Scientist: A methionine sits among the charged side chains on one face of our target, a four helix bundle protein from Ignavibacteriota. The binder is a nanobody, and both chains are numbered sequentially.

Target: MPLIKSFEELDIWKRGRLLCTTVYRASRRDLFVRDFALRDQLRRAVLSVPLNIAEGFGRRSKREFRRFLLIAHGSLAEVQTCLYIALDLQHFEQEEFKMLYDESEELSRMISGLVSRLEA

Starting nanobody: QVQLQESGGGSVQAGGSLKLSCAASGRTFDIPLMGWFRQAPGQDREFVATIYRGGYTKYADSVKGRFTISRDNAKNTGYLQMNSLKPEDTAVYYCAAGPYLDDILGGKAPYWGQGTQVTVSS

This is the structural model for those sequences.
């Protein structure tokens, strides 16, 4: 059975990395790329997700890992808020918004599940 | 890397149905999007449909209401149910996959199948 030796092996980190690059590509188009305040806020929030997962894993403590996972979880709520605002400003079509939102929600649920196991 | 294998193509009379399959193997974690393109003789390759692993779909206007894209994430397999087929649906159908919607929609996906022929006779 494989042991988790590095943060790159964590599914939550892999999903977070992909969410980051997906959000960056989606925020490059047309009028969205020129909405500097929203674009930058969304990008900072989504980058925080895999960064905090990786930092928490590197602490080599269940308590510290849990703490950083909770920070990553909070950043996903910020991502979701920015996605709604981007939808309201018509930076996304409904289909793309829902794709990004549902990916962020699944990642949030995966993180919450791991947090619960680390409490035990 | 990722290999895509189409199946289910063939010949059918107008008004008929076919179901295409696209099996993905290899590093499938990196392919949240699967899609279909088609190329008729003498035509440019055109987008048909795409599906995200979370269930979202997008269709070309020419196939809306007649084609349904689906996927089985456990099997890493995508499907295209084609109903009410018309002679103008005759084409080689290609499976495509990748991580980014803009690449899929633009025909710039990193992974492609070999294609499967669909022929619709009147």

Colleague: That is the target's Met99, with Leu18 on a neighboring helix. All the structures and binding changes here are computed, and no measurement confirms them.

Scientist: The starting nanobody is our working design. Does swapping its Pro32 to Asn, Ile104 to Val and Gly106 to Ser reduce affinity?

Colleague: Yes, predicted affinity drops. Pro32 in CDR1 rests against the target's Leu18, while the other two make no lasting contact. The candidate has no reliable placement, but polar Asn may suit that greasy spot poorly.

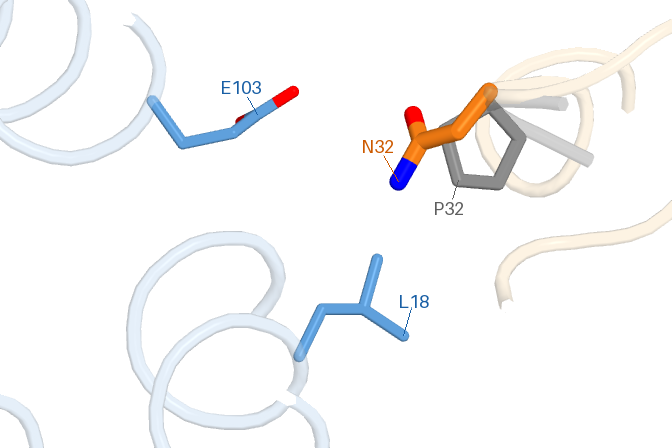
Pro32 to Asn near the target's Leu18 and Glu103, with the old side chain gray, the new orange and target residues blue. In every panel, a dashed line is a polar contact in that particular model; a bond that most other predictions lack is treated as absent in the text.

Scientist: Which binds more tightly, the working design or a candidate with Phe29 to Leu, Pro32 to Glu and Arg53 to Ile?

Colleague: The working design, by a wide predicted margin. Phe29 lies against the target's Lys14 and Arg15, and Arg53 pairs with its Glu103. The new pose is uncertain, though losing that salt bridge and putting charge beside Leu18 could both hurt.

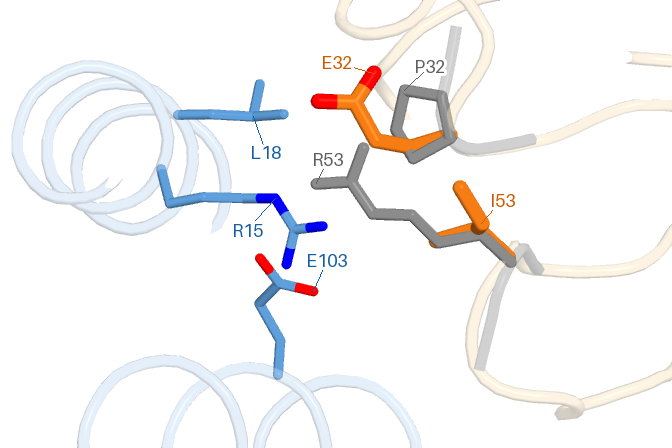
Arg53 to Ile and Pro32 to Glu, overlaid on the earlier pose, with the target's Arg15, Leu18 and Glu103.

Scientist: Is a candidate with Leu33 to Tyr, Gly54 to Ser and Ile104 to Val worse at binding?

Colleague: Yes, much worse in the prediction. Leu33 only grazes the target's Met99, and the others have no steady partner. With no dependable new pose, the contacts don't explain it.

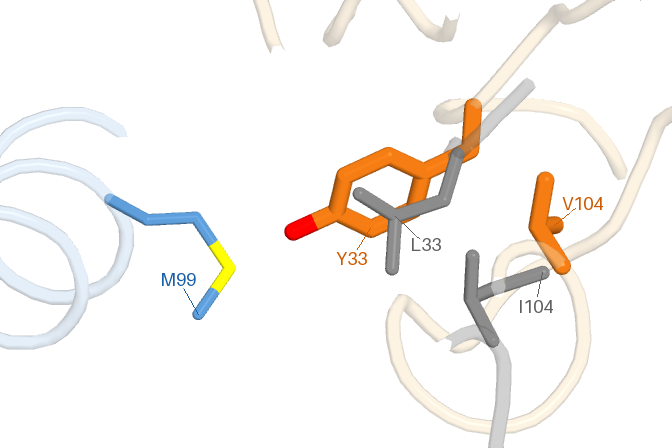
Leu33 to Tyr and Ile104 to Val, with the target's Met99.

Scientist: With Tyr56 to Asp, Lys58 to Ser and Tyr100 to Asn, does the binder retain less affinity?

Colleague: Yes, far less is expected, and its placement is unresolved. Tyr100 in CDR3 spreads over the target's Leu18, Thr21, Thr22 and Arg25, hydrogen bonding to Thr21. Asn is probably too small to substitute. Near the target's Glu95, the swaps also remove Lys58's salt bridge and add an acid.

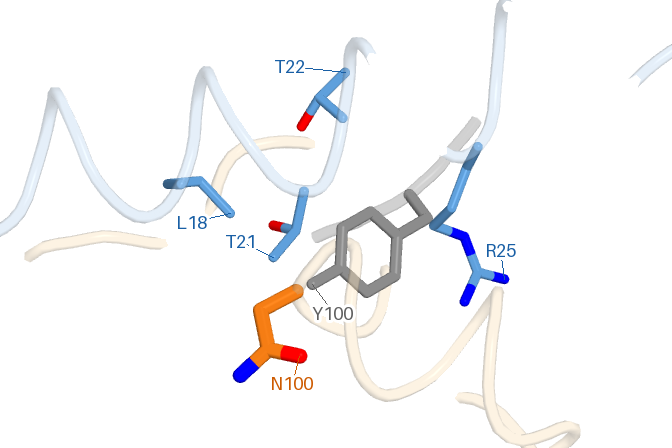
Tyr100 to Asn, overlaid on the earlier pose, with the target's Leu18, Thr21, Thr22 and Arg25.

Scientist: Do Leu33 to Val, Tyr100 to Leu and Leu101 to Phe disrupt association?

Colleague: Yes, severely, according to the prediction, and no clear pose emerges. Leucine lacks Tyr100's ring and hydroxyl, while the other swaps resize side chains next to the target's Met99. Any of them could be responsible.

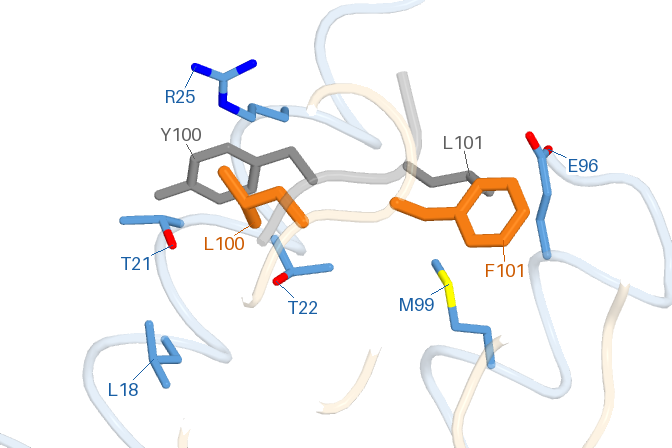
Tyr100 to Leu and Leu101 to Phe, with target residues including Leu18, Thr21, Arg25 and Met99.

Scientist: Do Tyr56 to Ala, Thr57 to Pro and Asp102 to Gly lower affinity?

Colleague: Yes, computed affinity falls sharply. Glycine cannot keep the binder's Asp102 salt bridge to the target's Arg25, and alanine likely loses Tyr56's light touch on Glu95 and Met99. Proline might also distort CDR2, but the pose is too uncertain to tell.

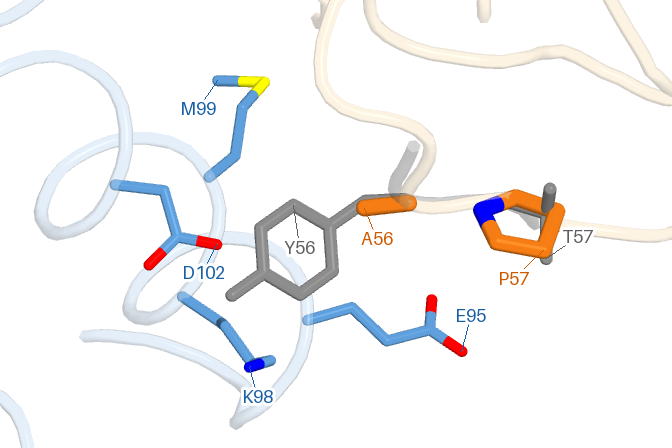
Tyr56 to Ala and Thr57 to Pro, overlaid on the earlier pose, with the target's Glu95, Lys98, Met99 and Asp102.

Scientist: Compare Tyr56 to Leu, Pro99 to Gln and Asp103 to Phe with the working design. Which holds tighter?

Colleague: The working design is predicted to, by far. The binder's Asp103 also pairs with the target's Arg25, and Phe has no charge to offer. Pro99 only brushes the target's Leu18 and Thr22, but may stiffen CDR3. The candidate's own contacts are unclear.

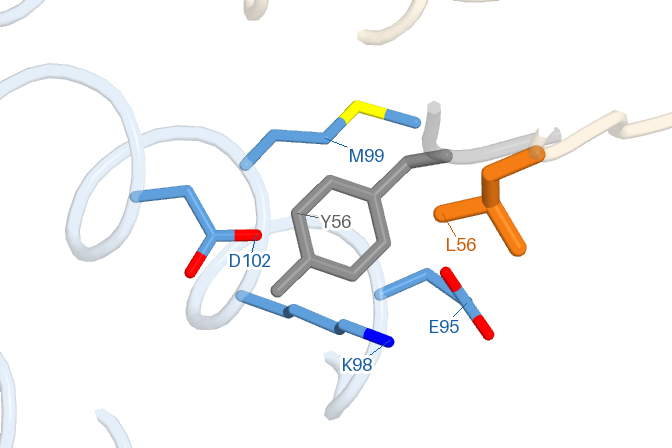
Tyr56 to Leu, with the target's Glu95, Lys98, Met99 and Asp102.

Scientist: Is binding worse with Pro32 to Phe, Thr57 to Ser and Leu101 to Ile?

Colleague: Yes, modelled binding is much worse, without a trustworthy pose. Pro32 and Leu101 meet the target's Leu18 and Met99, respectively. Both replacements are hydrophobic, so shape may matter too.

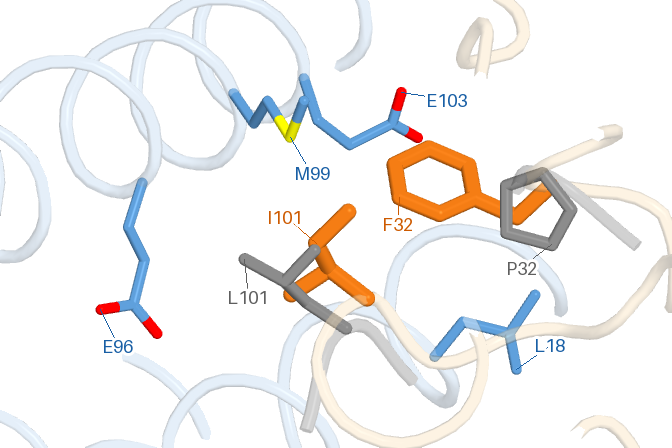
Pro32 to Phe and Leu101 to Ile, with the target's Leu18, Glu96, Met99 and Glu103.

Scientist: Does a candidate with Asp30 to Leu, Pro32 to Ile and Gly54 to Ser retain less affinity?

Colleague: No, it is predicted to hold far more, and becomes the working design. Where proline met only the target's Leu18, Ile32 also reaches Met99 and Glu103. Positions 30 and 54 had no steady partners, but now Leu30 grazes Leu18 and Ser54 hydrogen bonds to the target's Asp102. The binder's Tyr52 trades its hydrogen bond to Glu103 for one to Glu95's backbone. Better cover of the hydrophobic patch plausibly helps, though no swap is isolated.

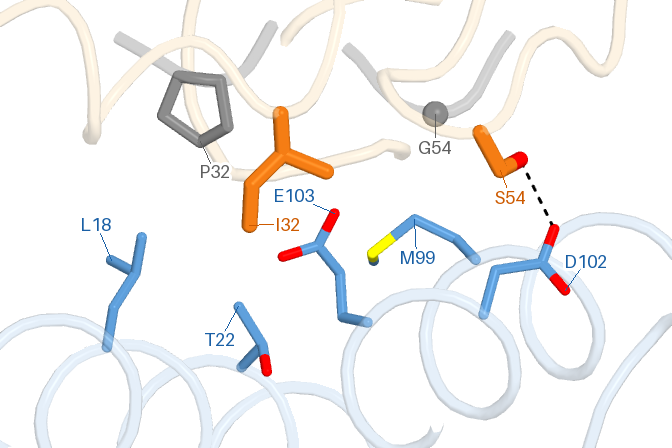
Pro32 to Ile and Gly54 to Ser, with the target's Leu18, Thr22, Met99, Asp102 and Glu103.

Scientist: From there, do Tyr56 to His, Leu101 to Phe and Asp103 to Leu disrupt association?

Colleague: Yes, the predicted disruption is large and leaves the pose in doubt. Tyr56 now leans on the target's Lys98, and Leu101 on its Glu95 and Glu96. Both change shape, and Asp103's pairing with the target's Arg25 is again removed.

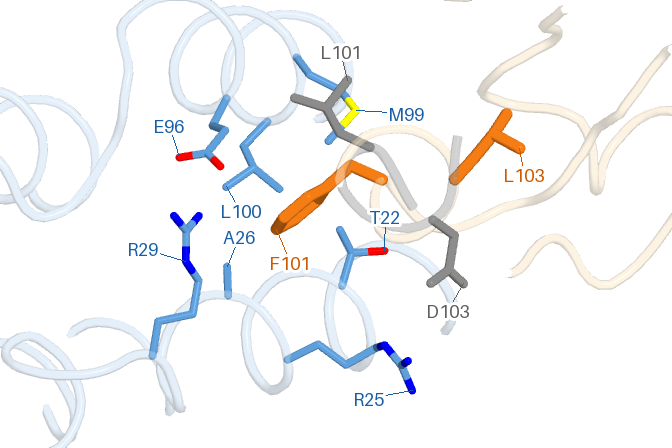
Leu101 to Phe and Asp103 to Leu, with target residues including Arg25, Glu96 and Met99.

Scientist: Do Phe29 to Ile, Tyr52 to Trp and Pro99 to Gly reduce affinity?

Colleague: Yes, expected affinity falls steeply, with no settled placement. The original residues touch the target at Lys14, around Met99 and at Leu18, respectively. Trp might crowd its spot, or Gly loosen CDR3.

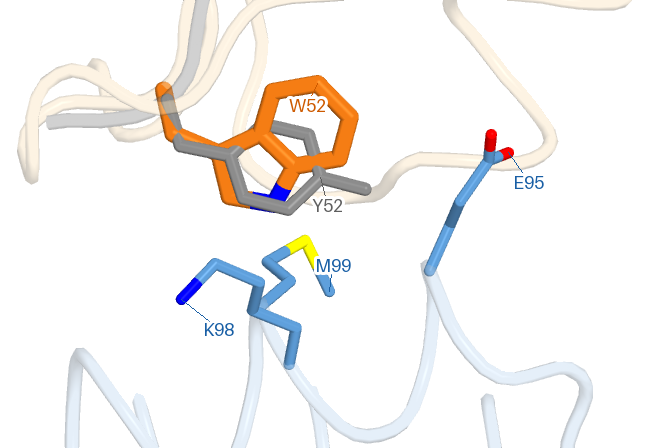
Tyr52 to Trp, with the target's Glu95, Lys98 and Met99.

Scientist: Which binds better, the working design or one with Phe29 to Tyr, Pro99 to Lys and Asp102 to Asn?

Colleague: The prediction strongly favors the working design, and cannot place the candidate reliably. Tyr adds a hydroxyl near the target's Lys14, Lys brings charge toward its Leu18, and Asn lacks the charge that paired with its Arg25.

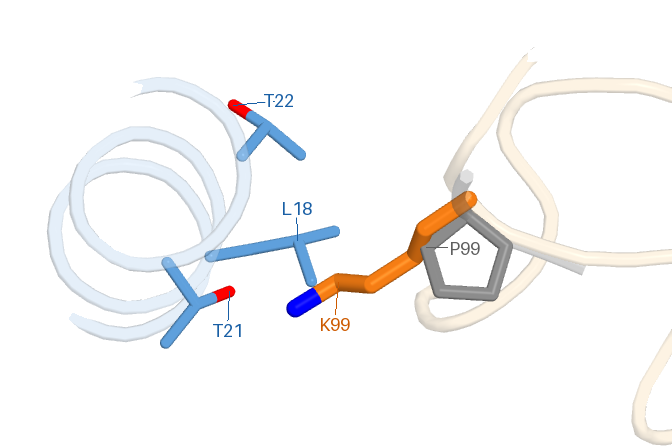
Pro99 to Lys, overlaid on the earlier pose, with the target's Leu18, Thr21 and Thr22.

Scientist: Is a candidate with Ser54 to Arg, Tyr56 to Phe and Lys58 to Ile a worse binder?

Colleague: Yes, far worse as modelled. Arg54 gives up serine's hydrogen bond and gains a salt bridge to the target's Glu106, but approaches the like-charged Arg109. The ring at 56 shifts from the target's Lys98 to Glu95, and Ile58 loses the salt bridge to Glu95. The new pairing apparently cannot compensate.

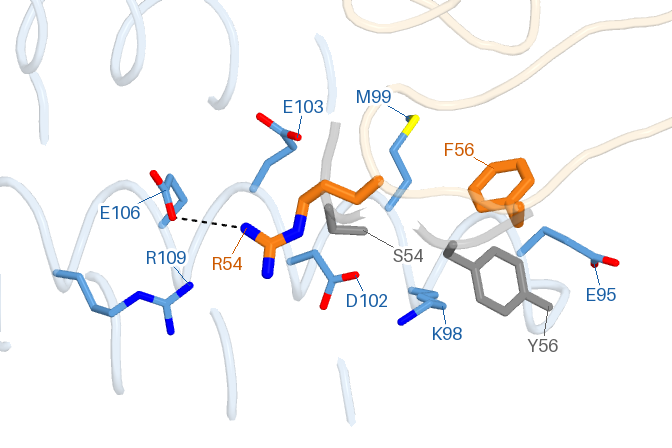
Ser54 to Arg and Tyr56 to Phe, with target residues including Glu95, Lys98, Asp102, Glu106 and Arg109.

Scientist: With Ile32 to Leu, Tyr52 to Trp and Asp102 to Tyr, is less affinity retained?

Colleague: Yes, less is predicted. Leu32 no longer reaches the target's Met99, while Trp52 keeps the hydrogen bond to Glu95's backbone. Tyr102 exchanges the Arg25 salt bridge for contact with the target's Arg29 and Glu96, and the binder's Tyr100 lets go of Thr21. Those losses probably outweigh the gains.

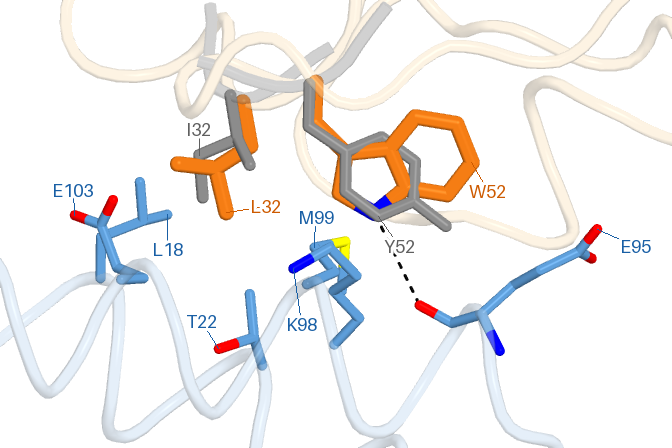
Ile32 to Leu and Tyr52 to Trp, with target residues including Leu18, Glu95, Met99 and Glu103.

Scientist: Do Thr50 to His, Tyr52 to Leu and Ser54 to Gly disrupt association?

Colleague: No, predicted association improves, so this becomes the working design. His50 hydrogen bonds to the target's Glu95, where threonine had no steady contact. Leu52 stays on the target's Met99, which the binder's Leu101 now rejoins. Tyr52's and Ser54's hydrogen bonds both vanish, so neither seems essential in this combination.

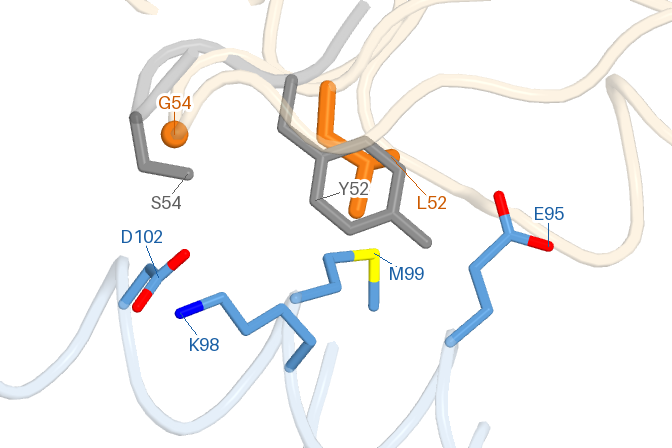
Tyr52 to Leu and Ser54 to Gly, with the target's Glu95, Lys98, Met99 and Asp102.

Scientist: Do Ile32 to His, Arg53 to Asn and Tyr56 to Asn reduce affinity?

Colleague: Yes, computed affinity drops greatly, and the pose becomes unreliable. Polar His may fit poorly between the target's Leu18 and Met99. Asn can reproduce neither Arg53's salt bridge to Glu103 nor Tyr56's broad contact with Glu95 and Lys98.

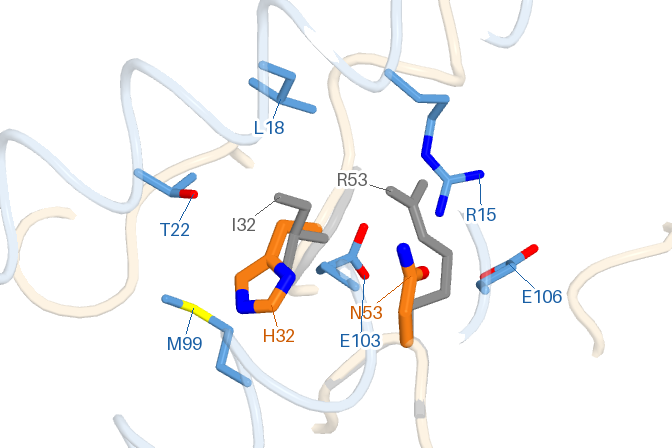
Ile32 to His and Arg53 to Asn, overlaid on the earlier pose, with target residues including Arg15, Leu18, Met99 and Glu103.

Scientist: Which design comes out best overall?

Colleague: The one carrying Leu30, Ile32, His50 and Leu52, with Gly54 restored. It is predicted to bind far better than the start, with a confidently modelled interface.

Its sequence: QVQLQESGGGSVQAGGSLKLSCAASGRTFLIILMGWFRQAPGQDREFVAHILRGGYTKYADSVKGRFTISRDNAKNTGYLQMNSLKPEDTAVYYCAAGPYLDDILGGKAPYWGQGTQVTVSS

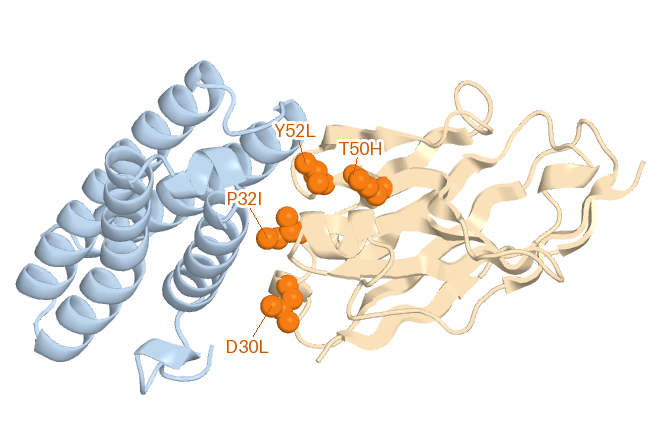
The whole final complex, with the target pale blue, the binder pale orange and side chains that differ from the start as orange spheres.

Scientist: So what does this target want?

Colleague: The predictions favor aliphatic side chains over its Leu18 and Met99, supplied by the binder's Leu30, Ile32, Leu52, Pro99 and Leu101. Around those they favor complementary partners: Asp102 and Asp103 for the target's Arg25, Arg53 for its Glu103, and Lys58 and the hydrogen-bonding His50 for its Glu95. The binder's aromatic rings lie along the edges, with Phe29 on Lys14 and Arg15, Tyr56 on Glu95 and Lys98, and Tyr100 on Thr21, Thr22 and Arg25.

Since the swaps come in groups, the lessons for single positions are inferences. Still, the predictions argue against polar or bulky aromatic residues at the binder's position 32, replacing its Pro99 or Tyr100, and giving up those salt bridges.